# Fitting a minibinder to an FGGY carbohydrate kinase domain

A protein surface made of strands, helices and loops poses a mixed chemical problem: a binder must cover greasy side chains while giving partners to the polar groups it takes away from water. Here that surface belongs to a carbohydrate kinase FGGY N-terminal domain-containing protein from Enterobacteriaceae, and the binder has 71 residues.

Target sequence: MTQYWLGLDCGGSWLKAGLYDREGREAGVQRLPLCALSPQPGWAERDMAELWQACCTAVIRSLLTHSGVSGEQIVGIGISAQGKGLFLLDKNDKPLGNAILSSDRRAMEIVRRWQEDGIPEKLYPLTRQTLWTGHPVSLLRWLKEHEPERYAQIGCVMMTHDYLRWCLTGVKGCEESNISESNLYNMSRGEYDPCLTDWLGIAEINHALPPVVGSAEHLRGNHRSDSRTDWSESGYPRCRRPV

Starting binder: MSRSSTIILLSPDGDPIFLVFDDEFGDDAILRAYDADGRRIDIDDDDDDDGGFTIAEALRLHRAIFRKLRS

A model of the two together, with the target as the first chain:
């Protein structure tokens, strides 16, 4: 049975998926335009369930149908996504409101106050990053100040790539190259650093951070989904048909 | 802009394996492999395993695919 790879690329404006054989020959490509919701000027949001259910699964199903490839023939998945932003799950692993995209500017006043308070100078030696409105920490602080009930319900903090991986596999986690841009990660120690969240005034969120794959702290606590044992029954997590 | 990549190796008989790397380093990228529990898998051990794709094949295929898909 011919083996295929599924590529999934979630950009700001386009969702693209492709099937490729072992030699990299294209068996099919599908794409779907993505539009950000803008409930207010300067805001950019995305419905998380719609992104997965209506966009990703539909694009993948169309790709398989048009190529004649069975989901059982997929032996690997590559995921690429726009970084930063904020994709939240509640404590029951359900989407907690809309995702806030990296282009969102609602946290501008928070970033200005941090700049006036010398926070970037404290962070930079540890994170090697500046502060921007679309960083997860900026959006988390905004939620703490403006939507405290939603902030209190946060069960898991993700970015786009983490959310899509979790939808596909049921496994929570993030990789160093992506989380290093979040201002939550100490680059020298290779782990999350509570000093960062203390200085940023969001220490409450430390319990909602997913494990960093391969970090020194990876073995702490219960940070894995138990749903990974369902691979044999459905093929992929969150899909009702073999994909 | 920052984009990161993950490759998920799927097996009907086991948990997925995650391959993590930074695309910005090109051919010099440091590749790390992890199981579903987040434990690091020795890349040399995977190179000796005849059970499907090697990690090197997966990385080459991923790069070729996303060059096409992103264009």
């Amino acid at each position: 049975m011919t083996q295929y790879w599924l590529g999934l690329d979630c950009g700001g404006s386009w969702l693209k998926a492709g099937l490729y054989d072992r030699e990299g020959r294209e068996a099919g490509v599908q794409r779907l335009p993505l539009c950000a919701l803008s409930p207010q000027p300067g805001w950019a949001e995305r419905d998380m369930a719609e992104l997965w259910q209506a966009c990703c699964t539909a694009v993948i199903r169309s790709l398989l149908t048009h190529s004649g490839v069975s989901g059982e023939q997929i032996v690997g998945i590559g995921i690429s996504a726009q970084g930063k932003g904020l994709f939240l799950l509640d404590k029951n692993d359900k989407p907690l409101g809309n995702a806030i995209l990296s282009s969102d500017r609602r946290a501008m006043e928070i970033v200005r106050r941090w700049q006036e308070d010398g926070i970037p100078e404290k962070l930079y030696p540890l994170t090697r990053q500046t502060l921007w409105t679309g960083h997860p920490v900026s959006l988390l602080r905004w939620l703490k100040e403006h939507e405290p009930e939603r902030y209190a319900q946060i069960g898991c903090v993700m970015m786009t790539h983490d959310y899509l991986r979790w939808c596909l596999t049921g496994v929570k986690g993030c990789e160093e190259s992506n989380i290093s841009e979040s201002n939550l990660y100490n680059m020298s120690r290779g782990e999350y650093d509570p000093c960062l969240t203390d200085w940023l005034g969001i220490a409450e969120i430390n319990h909602a951070l997913p494990p960093v794959v391969g970090s020194a702290e990876h073995l702490r606590g219960n940070h894995r989904s138990d749903s990974r044992t369902d691979w044999s029954e459905s093929g992929y997590p969150r899909c009702r048909r073999p994909v | 802009m920052s984009r990161s990549s993950t490759i998920i190796l799927l097996s009907p008989d086991g948990d997925p394996i995650f391959l993590v790397f930074d695309d910005e380093f090109g051919d010099d990228a440091i590749l790390r492999a992890y199981d579903a529990d987040g434990r690091r898998i020795d890349i040399d051990d995977d190179d000796d395993d005849d059970g499907g794709f090697t990690i090197a094949e997966a990385l080459r295929l991923h790069r070729a695919i996303f060059r096409k898909l992103r264009s």

All structures here are predicted, and every verdict on binding is computed from them, not measured. Each mutant is made from, and compared with, the current lead, initially the starting binder. Mutations are always in the binder.

## The first strand, a loop and the second helix

What happens with tyrosine in place of Ser4 and leucine in place of Phe53?

Result: The mutant is predicted to bind about as tightly, so neither mutation is kept. Serine only grazes the target, whereas tyrosine hydrogen-bonds to its His161, Ser177 and Glu181. Leucine still meets the target's Trp5 but gives up Arg22 and Val75. Gains and losses may cancel.

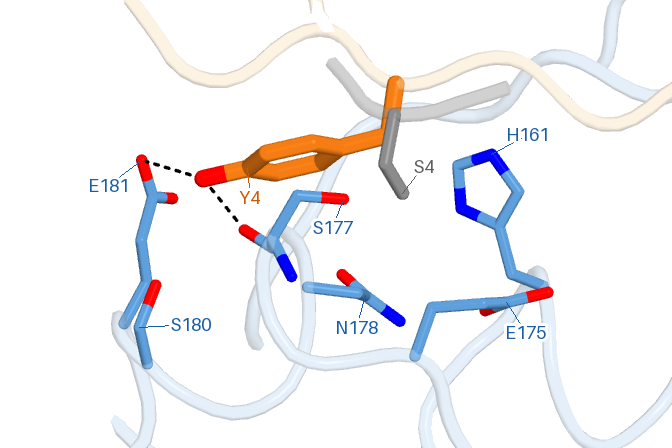
Tyrosine in place of Ser4 near the target's His161, Ser177 and Glu181, with the old side chain gray, the new one orange and target residues blue. These views use one predicted model apiece and draw its polar contacts as dashes; a bond that most other predictions lack is treated as absent in the text.

What about tryptophan in place of Asp37 and methionine in place of Phe53?

Result: Predicted binding hardly changes, and the current lead stays. Tryptophan trades a salt bridge to the target's Arg224 for contact with its Arg220 and His223, while methionine keeps target Trp5 and Val75. The salt bridge seems replaceable.

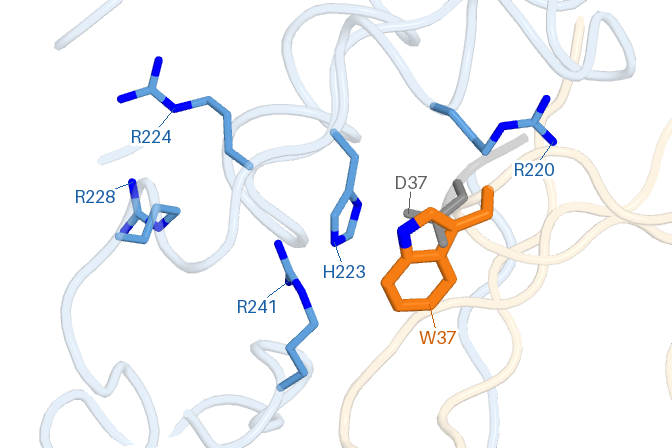
Tryptophan in place of Asp37, with target Arg220, His223 and Arg224.

How does glutamate in place of Asp37 fare alongside glutamine in place of Ile65?

Result: Binding is predicted to be similar, and both are dropped. Glutamate keeps the negative charge, while glutamine puts a polar group where isoleucine touches the target's Trp5 and Tyr20. The mutant's placement is too uncertain to interpret.

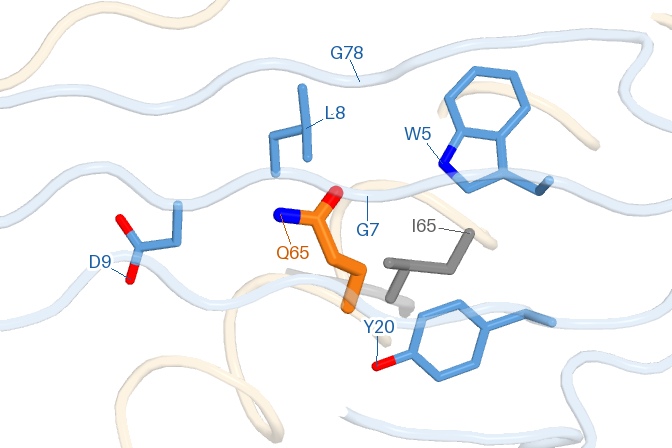
Glutamine in place of Ile65, with target Trp5 and Tyr20.

## The binder's sheet and its neighbors

What does tyrosine in place of Arg32 do?

Result: This mutant is predicted to bind far more tightly and becomes the current lead. Arginine forms a salt bridge with the target's Glu176; tyrosine instead hydrogen-bonds to that residue's backbone and lies against target Gly214. Glycine leaves the main chain exposed, which probably suits a flat ring. Nearby, the binder's Tyr34 gains a hydrogen bond to target Arg165.

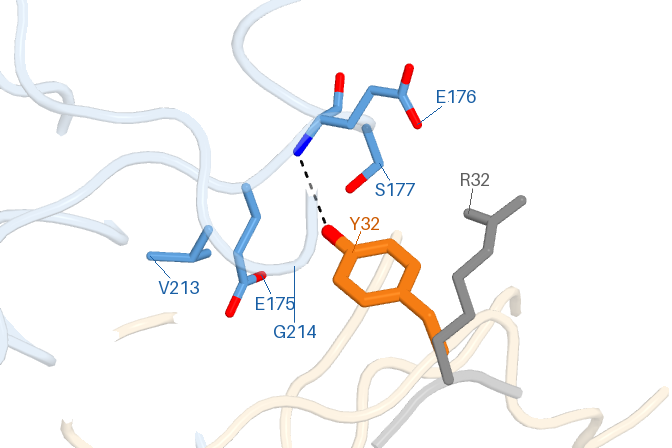
Tyrosine in place of Arg32, with target Glu176 and Gly214.

What follows from methionine in place of Leu9, isoleucine in place of Leu10 and tryptophan in place of Val20?

Result: The trio is predicted to bind more weakly and is discarded. Methionine retains the target's Trp5, and tryptophan adds Arg165 and Val213. Isoleucine, however, keeps only the backbone bond to target Val75, losing leucine's fit along Ile74 to Ile77. Branching closer to the backbone may be responsible, though the mutation is not tested alone.

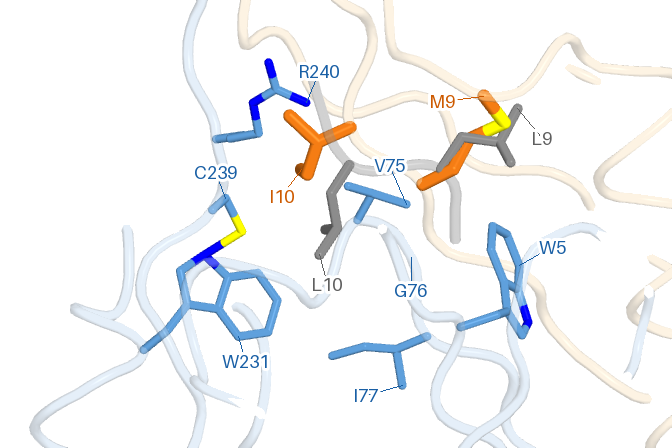
Isoleucine in place of Leu10 and methionine in place of Leu9, with target Trp5, Val75 and Ile77.

And threonine in place of Ile8?

Result: Predicted binding is far weaker, so isoleucine stays. It pairs backbone to backbone with the target's Ile77 and nestles among Ile77, Ile79 and Thr169. The mutant cannot be placed reliably, but a smaller, polar side chain would plausibly underfill this greasy spot.

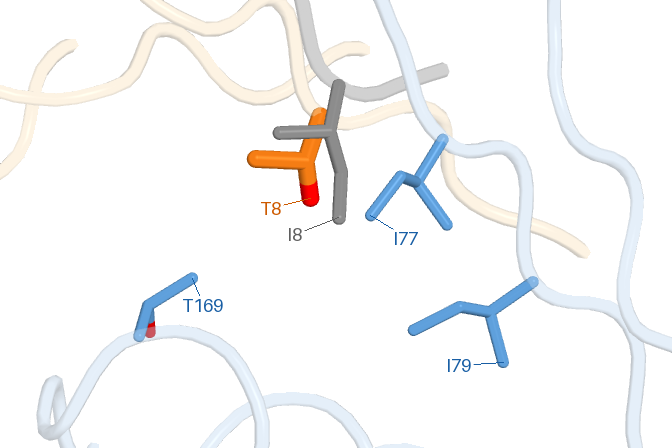
Threonine in place of Ile8, with target Ile77, Ile79 and Thr169.

What comes of valine in place of Pro16, methionine in place of Phe18 and glutamate in place of Leu69?

Result: The mutant is predicted to bind far more weakly and is set aside. In the current lead, proline touches the target's Trp231, phenylalanine covers Arg165, Thr169 and Val171, and leucine rests by Gly7, Asp9 and Lys16. Losing the ring or putting an acid near Asp9 could hurt, but no dependable arrangement emerges to tell.

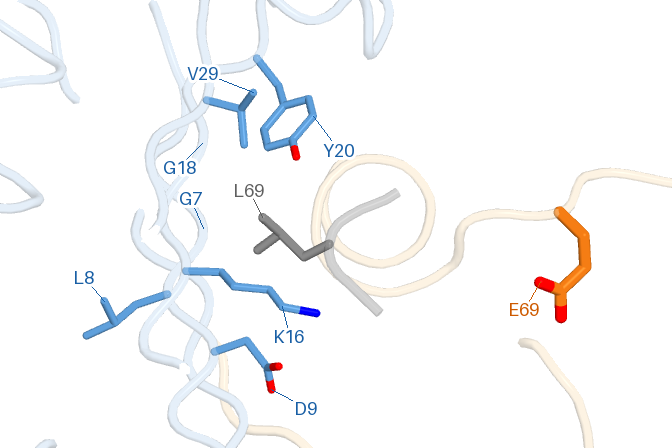
Glutamate in place of Leu69, laid onto the earlier design's pose, with target Gly7, Asp9 and Lys16.

## The second helix, the loops and the third strand

What does methionine in place of Phe53 do by itself?

Result: Predicted affinity is essentially unchanged, and phenylalanine is retained. Methionine touches the target's Trp5 but not Arg22 or Val75, suggesting that this position needs no aromatic ring.

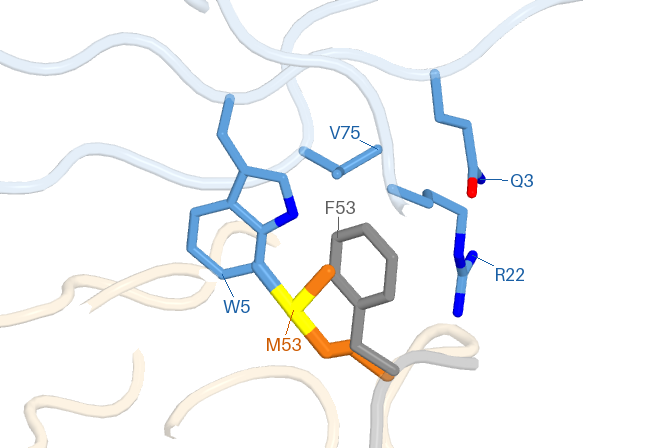
Methionine in place of Phe53, with target Trp5, Arg22 and Val75.

How about isoleucine in place of Ser5, methionine in place of Leu10 and tyrosine in place of Gly38?

Result: Together they are predicted to bind far more weakly, and none is kept. Isoleucine reaches the target's Ser80, but methionine loses Ile74, Gly76 and Ile77. Tyrosine spreads over target Val171, Pro211 and Val213 while forfeiting glycine's backbone bond to Gly214. The new contacts apparently cannot repay these losses.

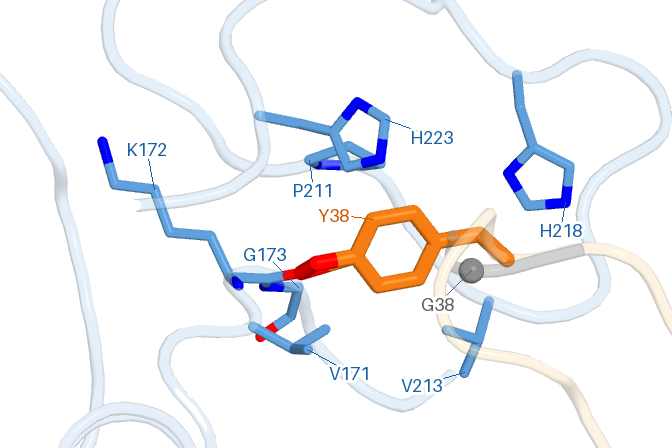
Tyrosine in place of Gly38, with target Val171, Lys172, Pro211 and Val213.

What happens with glutamine in place of Asp13, histidine in place of Tyr34 and asparagine in place of Leu61?

Result: Much weaker binding is predicted, so the current lead stands. Asp13 has no lasting contact, but Tyr34 hydrogen-bonds to the target's Arg165 and Glu175, and Leu61 leans on Trp5 and Arg22. Histidine has less reach and asparagine is polar, so either could matter; the mutant's position is unresolved.

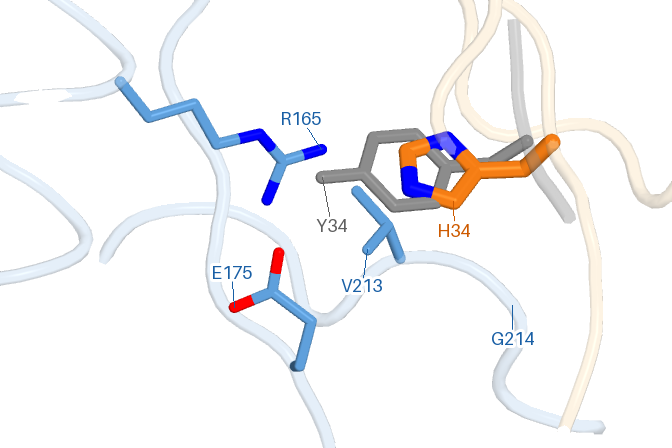
Histidine in place of Tyr34, with target Arg165, Glu175 and Val213.

What is the effect of alanine in place of Tyr32?

Result: The mutant is predicted to bind more weakly, and tyrosine remains. Alanine reaches neither the target's Glu176 backbone nor Gly214, and the binder shifts. With arginine also faring worse here, the ring and its hydroxyl seem to contribute directly.

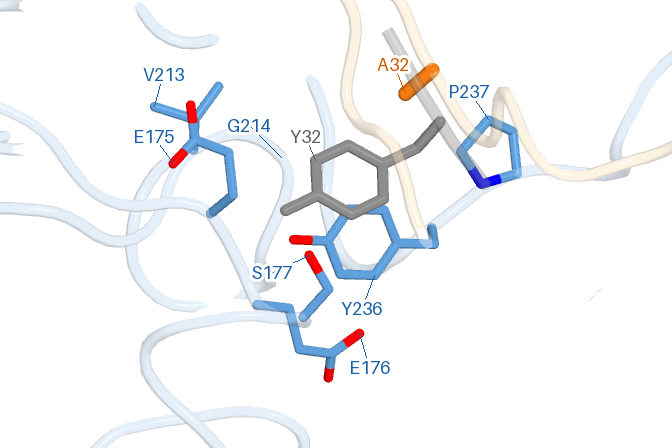
Alanine in place of Tyr32, with target Glu176 and Gly214.

## The amino terminus and the interface margins

What about tyrosine in place of Ser4, isoleucine in place of Asp46 and valine in place of Ile55?

Result: This combination is predicted to bind more tightly and takes over as the current lead. Tyrosine lies against the target's Ser177, replacing a hydrogen bond; the other two positions make no steady contact. As the binder shifts, its Tyr32 bonds to target Ser177 and its Arg40 forms a salt bridge with target Glu176. No single mutation can be credited, and the earlier mutant carrying Tyr4 shows no gain.

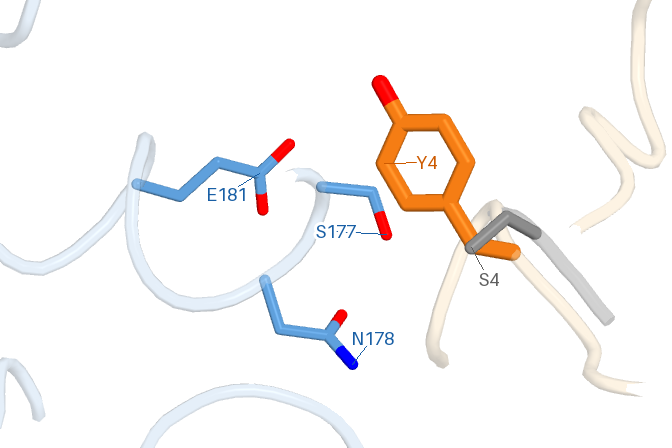
Tyrosine in place of Ser4, with target Ser177, Asn178 and Glu181.

How do tyrosine in place of Leu10 and glutamine in place of Leu69 fare?

Result: The pair is predicted to bind more weakly and is dropped. The binder moves, and tyrosine keeps only the target's Ile77, losing the backbone bond to Val75. Glutamine lets go of target Gly7, Lys16 and Ala17. Both sites seem to suit leucine, though neither is tested separately.

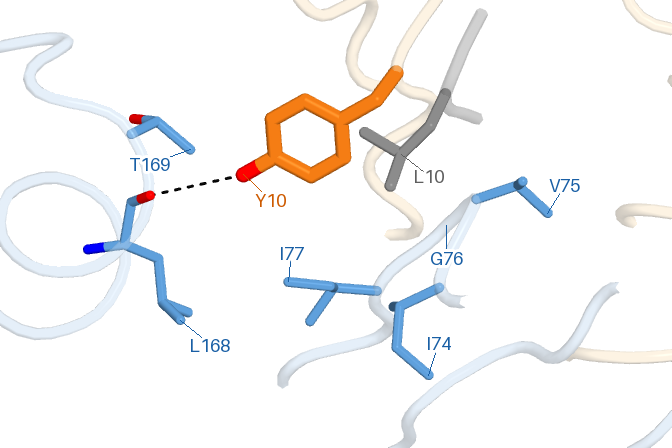
Tyrosine in place of Leu10, with target Ile74, Val75 and Ile77.

What do glutamate in place of Asp23 and proline in place of Ile30 bring?

Result: Tighter binding is predicted, making this mutant the current lead. Neither new residue steadily touches the target, so their contacts do not explain the gain. Proline may stiffen its loop. The binder resettles, its Leu10 reaching target Gly76 and its Glu57 hydrogen-bonding to target Trp5.

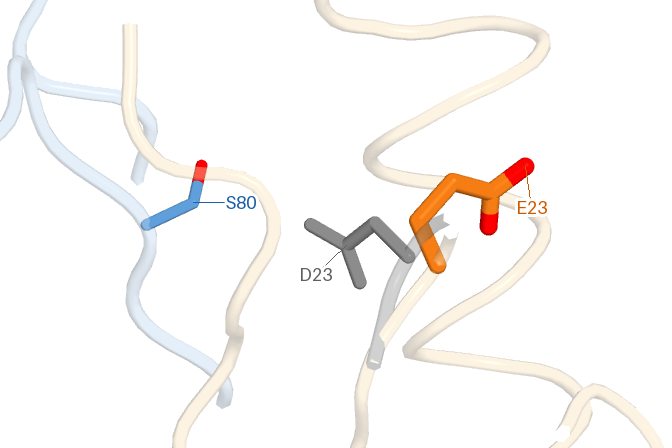
Glutamate in place of Asp23, with target Ser80.

What does glutamine in place of Arg3 do?

Result: The mutant is predicted to bind more weakly and is not kept. Arginine has no persistent partner, while glutamine hydrogen-bonds to the target's Ser80. However, the binder shifts and its Ser2 loses a backbone bond to target Ala81, which may outweigh the new bond.

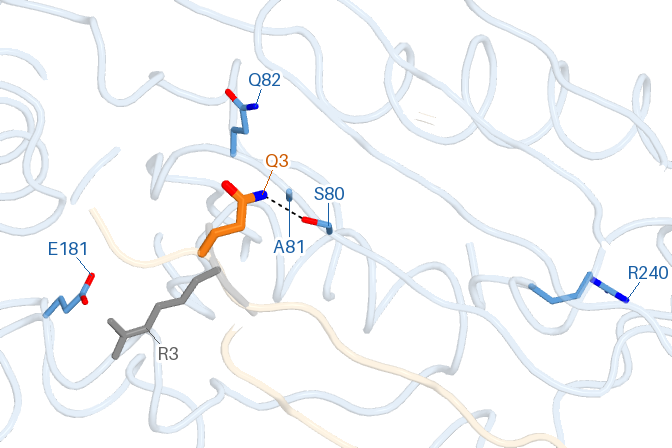
Glutamine in place of Arg3, with target Ser80 and Ala81.

## What the target wants

The best design carries Tyr4, Glu23, Pro30, Tyr32, Ile46 and Val55. It is predicted to bind far more tightly than the starting binder, with a confidently modelled interface.

Final binder: MSRYSTIILLSPDGDPIFLVFDEEFGDDAPLYAYDADGRRIDIDDIDDDDGGFTVAEALRLHRAIFRKLRS

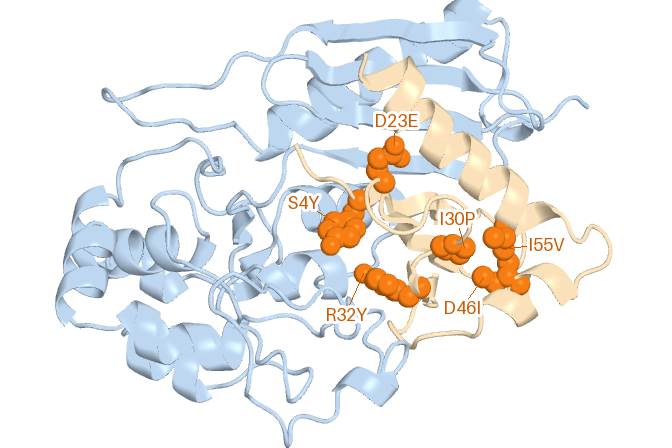
The final complex, with the target pale blue, the binder pale orange and side chains that differ from the start as orange spheres.

The predictions favor backbone pairing of binder residues 6, 8 and 10 with the target's Ile79, Ile77 and Val75, supported by hydrophobic Ile8 and Leu10. They also favor tyrosine at binder position 32, its ring against target Gly214 and its hydroxyl available for hydrogen bonding near Glu176 and Ser177. Single mutations make the case clearest for Ile8 and Tyr32.

Grouped mutations suggest, less firmly, keeping the binder's aromatic Phe18 and Tyr34, its small Gly38, and the leucines at 61 and 69 that cover target Trp5 and Gly7. Position 53 tolerates other hydrophobic side chains.

The predictions discourage a small polar residue at binder position 8, alanine or arginine at 32, glutamine at 3, and new side-chain contacts that come at the cost of backbone hydrogen bonds.